Side-chain changes in an antibody Fv modelled against an archaeal RNA 2',3'-cyclic phosphodiesterase

A phenylalanine on a helix was the most distinctive residue of the site studied on an archaeal RNA 2',3'-cyclic phosphodiesterase. Three heavy-chain residues of the starting antibody Fv gathered around it. Every structure described here, and every gain, loss or lack of effect, was estimated by computation rather than measured.

Target sequence: MARRLPRVRLFLALECPGFDSGPLERELGAKPAGSYHVTLAFLGERPDVAAVAEAAAPACTGRLPLALEYRGLGAFHSPKAARVAWVGVHGAGLAELAQALRFATGSQDRPFVGHVTLARFRPPRDVRKLVLRYGHRDCGSGSVERVTLFRSTLQRGGALHEPLFHIDGKGRAGAITV

Starting Fv: VH: QVQLQESGPGLVKPSETLSLTCTVSGFSGSFYVVHWVRQAPGKGLEWLGVINTKGSTFYNTPFTSRLTISVDTSKNQFSLKLSSVTAADTAVYYCARQEGTYFGHWGQGTLVTVSS VL: EIVLTQSPDFQSVTPKEKVTITCRASQSVGTILHWYQQKPDQSPKLLIKHTDELHSGIPSRFSGSGSGTDFTLTINSLEAEDAATYYCQQFFSLPVTFGQGTKLEIK

This is the structural model for those sequences.
Amino acid sequence: MARRLPRVRLFLALECPGFDSGPLERELGAKPAGSYHVTLAFLGERPDVAAVAEAAAPACTGRLPLALEYRGLGAFHSPKAARVAWVGVHGAGLAELAQALRFATGSQDRPFVGHVTLARFRPPRDVRKLVLRYGHRDCGSGSVERVTLFRSTLQRGGALHEPLFHIDGKGRAGAITV
Amino acid sequence: QVQLQESGPGLVKPSETLSLTCTVSGFSGSFYVVHWVRQAPGKGLEWLGVINTKGSTFYNTPFTSRLTISVDTSKNQFSLKLSSVTAADTAVYYCARQEGTYFGHWGQGTLVTVSS
Amino acid sequence: EIVLTQSPDFQSVTPKEKVTITCRASQSVGTILHWYQQKPDQSPKLLIKHTDELHSGIPSRFSGSGSGTDFTLTINSLEAEDAATYYCQQFFSLPVTFGQGTKLEIK
């Protein structure tokens, strides 16, 4: 007897220690998130989570910890017709970690742009004034010690992100137990 | 215990395609990463490119138009093809297995001479 | 592309001396910098990984140090068998690059 399975997607990301969105979510008409992340690689639907963690773990060796700086309000696809508003994420080695993970997992992604999503707009919104005002805003900094493999499940009310594995700078993957 | 061995013709004519195979043994995992590195006589090490067992590749910029790296996982064999060779491509060619960010296991190397 | 520049290109040394070889990166590579020894007609052999970690089976007279852009390989009390060419290698980013090499000869 086949059951209907939820749509499940995997992605690799960093948690965002020291991130402070300040007034930005209020200015965007969004509620502050309970947690924030920087996506390194979108993996889509994958049947074997452990195999993904096995492939990704060596790619993290010698690439953590990272010092991250969060600054500047930006938008995709443009500030005039934004579908996503975000804060930029910067750090030596960040793009290289993303590249290594994308190679290791076979992820086909656009060029890496380090960002923390704050809001999504449907329909698109003109945020040009906000981007001009906050385009250089300091939103904190911190050191991140691990990459996290997340499962994203689309549910009523939005996506649910469940952490499955942590991977450290020695390439050790550990399953997250409840 | 992991062993890599390069094989292929030692002599290639100018303008033709250099073709090499790297056979990997002694490794029991299904996922691993192999790099190709060459060394012209009396010169330093030059990195050519990388491939994983899922077929993803990255080539060093000077070689992107001429280099093809491929894998046959059923035979644990990695292939290198370099087209339109000249005397400048005369070198010892190595394959090496990636461990983290370094190369812990290297093949013995094979000399390829490009000469008319 | 990250260029690695070694110094010196060549050095003639006496056994028991302390030998220092440097590697300078054109931009920071963090600690993702490794050292290899290559003897004539042989494959490169890993000596030091991640700047300062001695690889298994490598004699303790070899050591590494540095970070960012400036790195050093040190041989304390050189042995005759250490006559070889030494290379640094980074994999902070693709493409992987090697230094041009430092050849040590024994007097």

Numbering runs sequentially along each chain rather than by an antibody scheme, and residues not marked heavy or light belong to the target. Heavy V50, N52 and S56, all in CDR-H2, packed against that phenylalanine, target F103. In CDR-L3, the backbones of light F91 and F92 hydrogen-bonded to target R63, while light S93 and L94 met target E96 and Q99 respectively. Light I32 in CDR-L1 rested on target G62. Each variant was compared with the best design up to that point, called the parent sequence.

The first variant carried light F92D. Besides its backbone bond, the phenylalanine had packed against target G93 and E96. The modelled interface deteriorated sharply, and no reliable pose emerged. Aspartate probably gave up useful packing surface, and would also have brought a negative charge near E96.

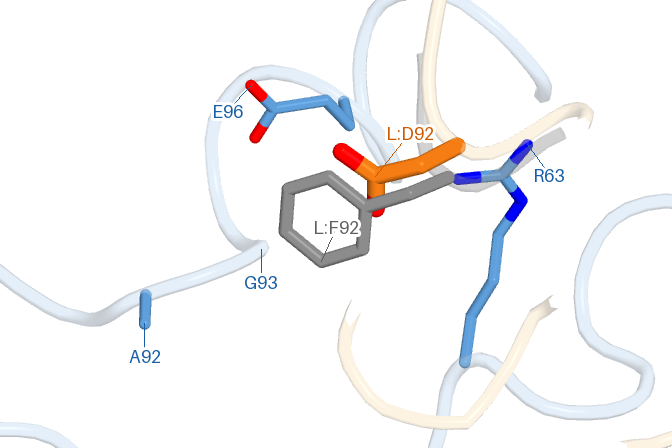
Light F92D is shown with the old side chain in gray, the new one in orange, and target R63, G93 and E96 in blue. These views use one predicted model apiece and draw its polar contacts as dashes; some don't hold up in repeat predictions, and the text doesn't count them.

Heavy V33L enlarged a CDR-H1 residue that only grazed target F103. A large deterioration followed, leaving the Fv without a dependable placement. The sparse contact did not explain this, although there may have been no room for a longer side chain.

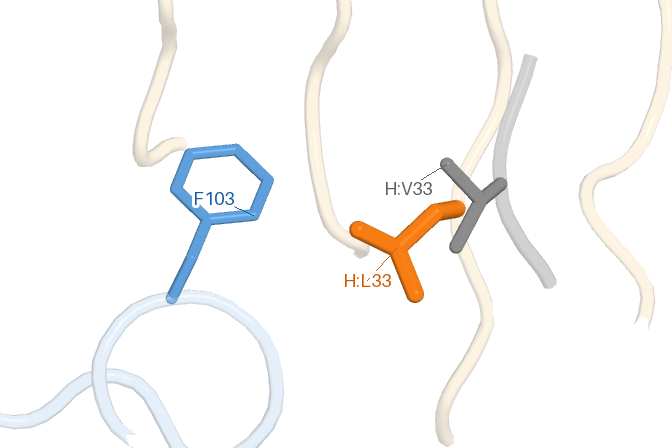
Heavy V33L is shown beside target F103.

Heavy S56M was paired with heavy G100L. The serine had lain against target F103, and the CDR-H3 glycine had brushed target P58 and T61. The modelled interface was far worse and its geometry uncertain. Leucine may have crowded the loop or restricted its backbone, but neither change was tested alone.

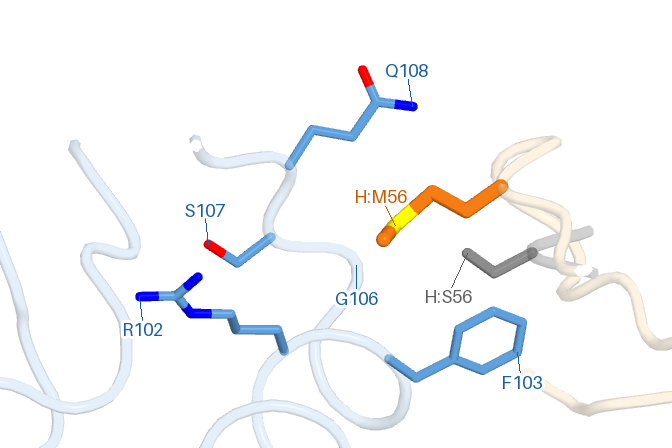
Heavy S56M is shown near target F103, G106 and S107.

Another pair, heavy V50Y and T101E, replaced a valine packed against target F103 and a CDR-H3 threonine in slight contact with target T61 and R63. The modelled interface deteriorated severely, with no trustworthy pose. Either the bulk of tyrosine beside F103 or a partly buried glutamate could have been responsible.

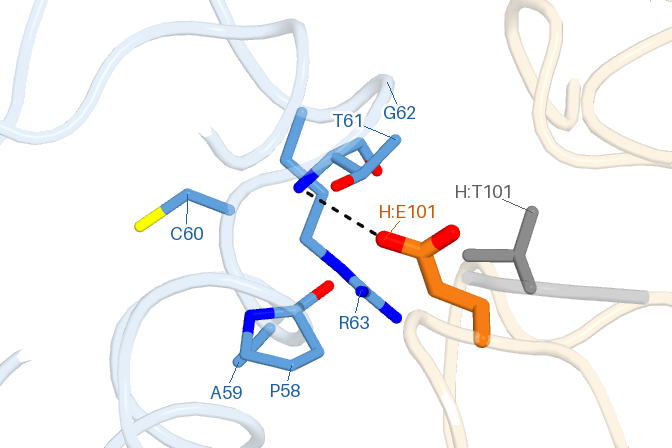
Heavy T101E is shown with the target stretch from P58 to R63.

Light F92N placed a neutral amide where the ring had covered target G93 and E96. Again the deterioration was large and the complex could not be placed with confidence. Because asparagine and aspartate both failed, loss of the large hydrophobic ring was a likelier explanation than charge alone.

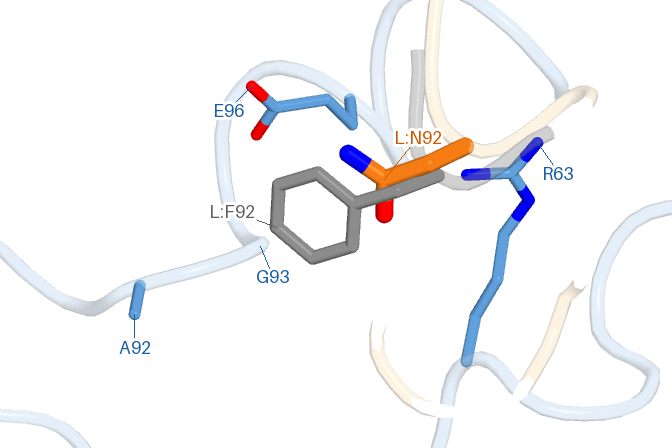
Light F92N is shown among target R63, A92, G93 and E96.

Heavy N52I and light F91K were made together. The asparagine had packed against target F103 and hydrogen-bonded to its backbone, while the phenylalanine had bonded through its own backbone to target R63. This variant gave a much poorer modelled interface and no settled pose. Isoleucine cannot form the side-chain hydrogen bond, and lysine might have been repelled by R63, so either could have contributed.

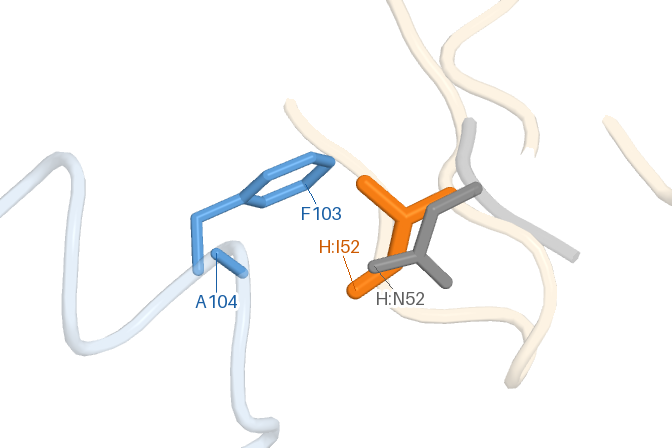
Heavy N52I is shown near target F103 and A104, with the variant laid onto the parent's pose.

Heavy S56R exchanged the small serine beside target F103 for a long, charged side chain. The modelled interface improved, and the variant became the parent sequence. Arginine kept the F103 contact and hydrogen-bonded to the backbone of target S107, while heavy F31 gained packing against target T105. Its length probably let it span the helix and the following loop.

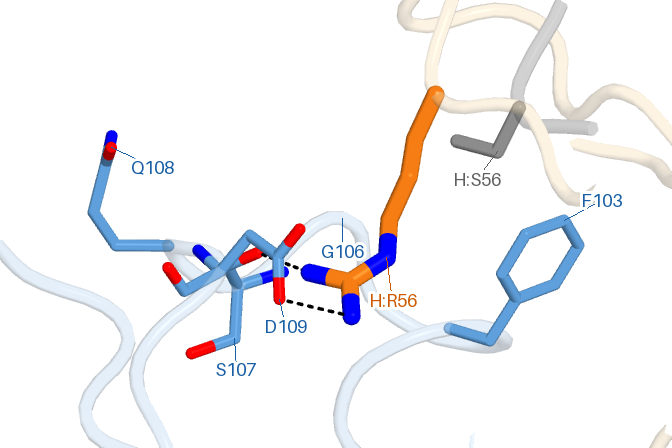
Heavy S56R is shown with target F103 and the loop from G106 to D109.

Heavy K54R and R56Y then altered two CDR-H2 positions. The lysine had rested on target G106, and the arginine had bridged target F103 and S107. The modelled interface improved again, and both changes were carried forward. In a shifted pose, heavy Y56 lay against target T105 and G106, whereas heavy R54 only skimmed target A51. Heavy S30 gained a hydrogen bond to target E54, heavy F31 moved from target T105 to E54 and P58, and light I32 lost its packing on target G62 and R63. A flat ring may have suited the exposed backbone around glycine, but the gain could not be assigned to one change.

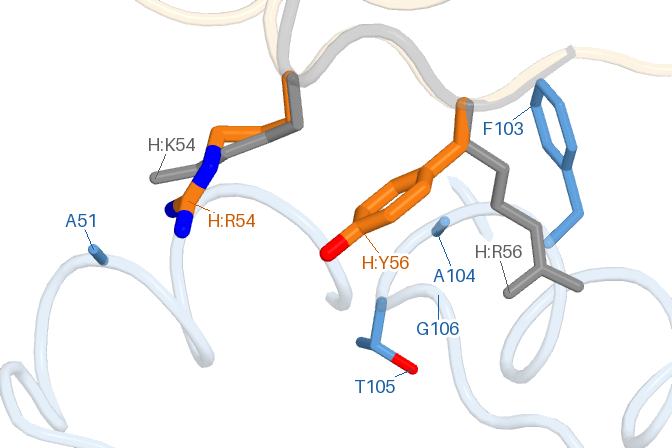
Heavy R56Y and K54R are shown near target A51, T105 and G106, with the parent laid onto the variant's pose.

Light I32F introduced a ring where isoleucine now made only glancing contact with target G62 and R63. The modelled interface deteriorated greatly, and no credible pose was obtained. Despite the loose contact, the space beside this loop may have been too narrow for phenylalanine.

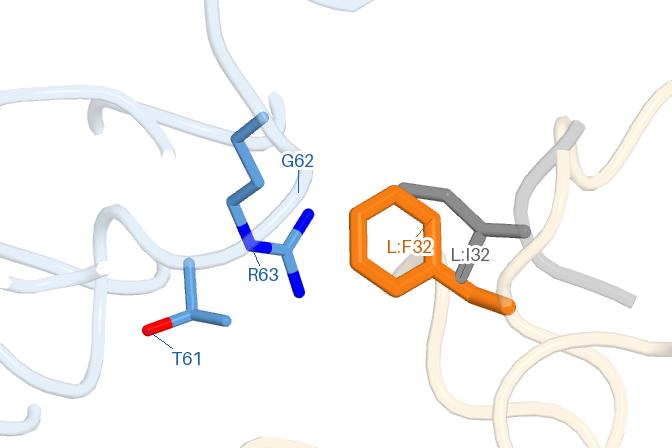
Light I32F is shown beside target T61, G62 and R63.

Light G30R added a side chain at a CDR-L1 position with no consistent target contact. The modelled interface was essentially unchanged, and the parent sequence was retained. Arginine hydrogen-bonded to the backbones of target G62 and P65 and packed against R63, but the pose moved. Heavy S30 and F31 lost their contacts with target E54 and P58, the ring returning to target T105. Heavy R54 bonded to the target G106 backbone while approaching the like charge of target R46. Gains and losses appeared to cancel.

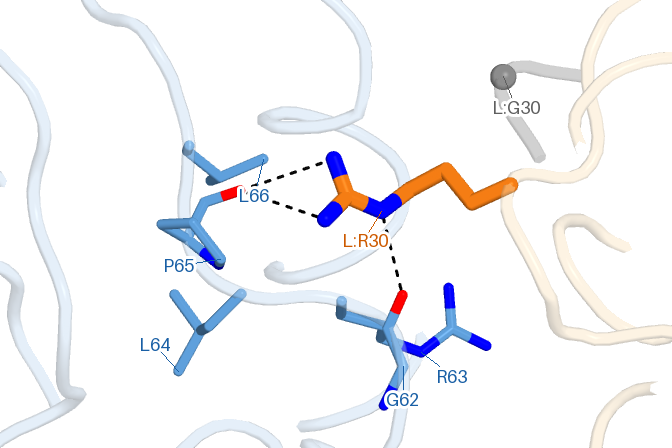
Light G30R is shown along the target segment from G62 to L66.

Heavy F31Y added a hydroxyl to the CDR-H1 ring that lay on target E54, A55 and P58. This improved the modelled interface and was adopted into the parent sequence. With another shift in pose, the tyrosine hydrogen-bonded to target R46 and packed against A51, V52, A55 and T105. Heavy R54 settled on target G106 and bonded to its backbone, though close to R46. Hydrogen bonds from heavy S30 to target E54 and from the light L94 backbone to target Q99 were lost, as was the contact of heavy Y56 with target T105. Tyrosine probably outweighed these losses by matching a largely nonpolar patch with a polar partner at its edge.

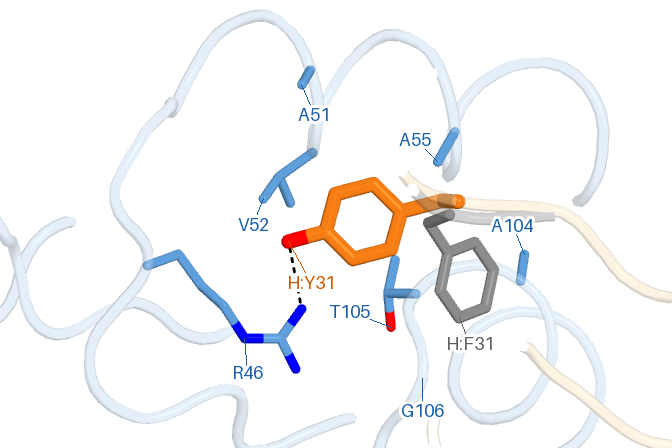
Heavy F31Y is shown with target R46, A51, V52, A55 and T105, with the parent laid onto the variant's pose.

Light L94T shortened a side chain that packed against both target Q99 and F103. The modelled interface deteriorated markedly. Threonine scarcely reached Q99 and no longer met F103, suggesting that leucine's length and hydrophobicity were needed to cover this face of the helix.

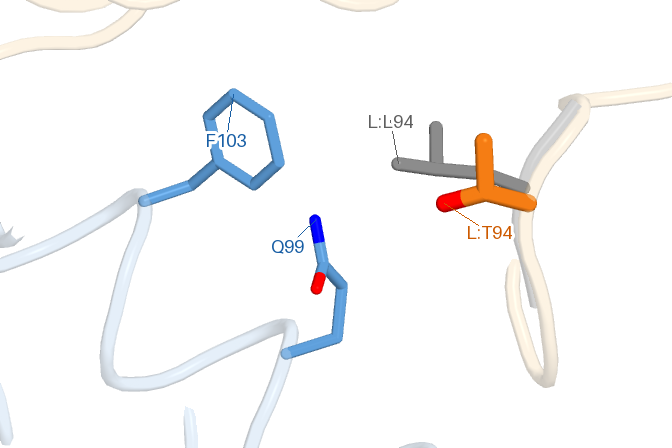
Light L94T is shown with target Q99 and F103.

Heavy G100S was next combined with light G30R. The heavy-chain glycine had lightly touched target P58 and A59, and the light-chain glycine had no lasting partner. The modelled interface improved, and both changes entered the parent sequence. Serine packed against target P58 and hydrogen-bonded to its backbone. Arginine lay along target R63 and bonded to the backbones of G62, L64 and P65, as suits a group with several hydrogen-bond donors. Since light G30R had been neutral in an earlier parent, the gain could have come from the serine, from a pose now better suited to arginine, or from both.

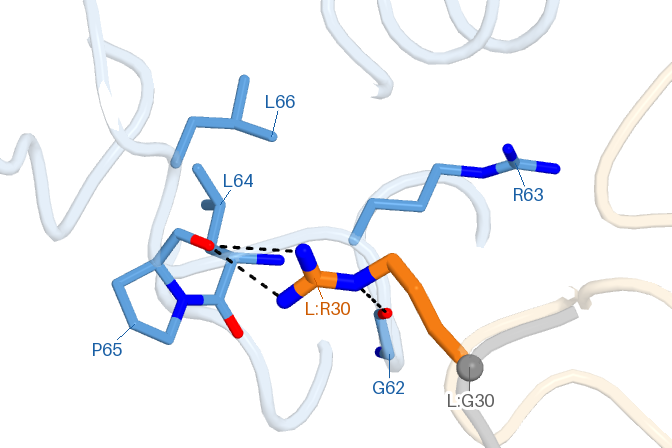
Light G30R is shown with target G62, R63, L64 and P65.

Light I32T and L94H replaced two aliphatic residues. The isoleucine was by then packed against target G62 and R63 again, and the leucine against target Q99 and F103. The modelled interface deteriorated. Threonine retained only G62 and histidine only F103, while light F92 lost its packing on target G93. Reduced nonpolar contact was a plausible cause, although the share of each change was unknown.

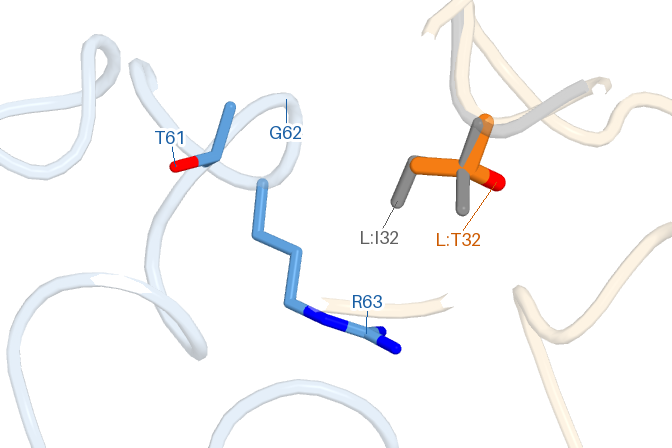
Light I32T is shown next to target T61, G62 and R63.

The best design overall therefore carried heavy F31Y, K54R, S56Y and G100S together with light G30R. Its interface was predicted with confidence and was far better than that modelled for the starting Fv.

Final Fv: VH: QVQLQESGPGLVKPSETLSLTCTVSGFSGSYYVVHWVRQAPGKGLEWLGVINTRGYTFYNTPFTSRLTISVDTSKNQFSLKLSSVTAADTAVYYCARQESTYFGHWGQGTLVTVSS VL: EIVLTQSPDFQSVTPKEKVTITCRASQSVRTILHWYQQKPDQSPKLLIKHTDELHSGIPSRFSGSGSGTDFTLTINSLEAEDAATYYCQQFFSLPVTFGQGTKLEIK

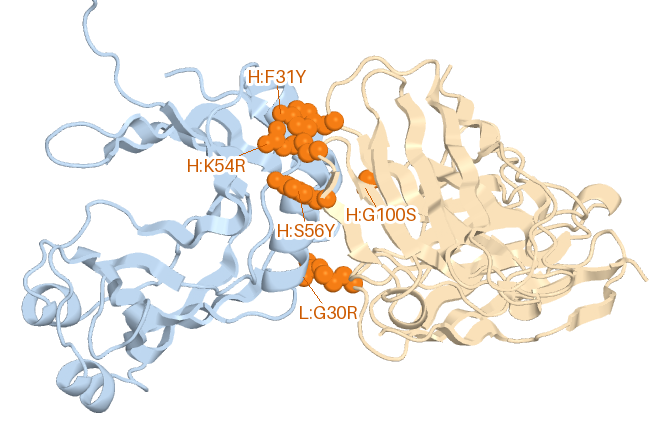
The whole final complex is shown with the target in pale blue, the binder in pale orange, and side chains that differ from the start as orange spheres.

Taken together, the predictions favored a binder that enclosed target F103 with aliphatic side chains at heavy 50 and light 94, kept phenylalanine at light 92 over target G93 and E96, and held target R63 through the CDR-L3 backbone. Around this core they favored tyrosine at heavy 31, reaching target R46, and isoleucine at light 32. Exposed target backbone was well served by arginine or tyrosine at heavy 56, the latter alongside arginine at heavy 54, and by serine at heavy 100 together with arginine at light 30. They disfavored small polar residues at light 92 and 94 and added bulk at heavy 33 or light 32. Larger residues at heavy 50 and 100, isoleucine at heavy 52, and new charges at heavy 101 or light 91 also appeared best avoided, though each was tested only in a pair.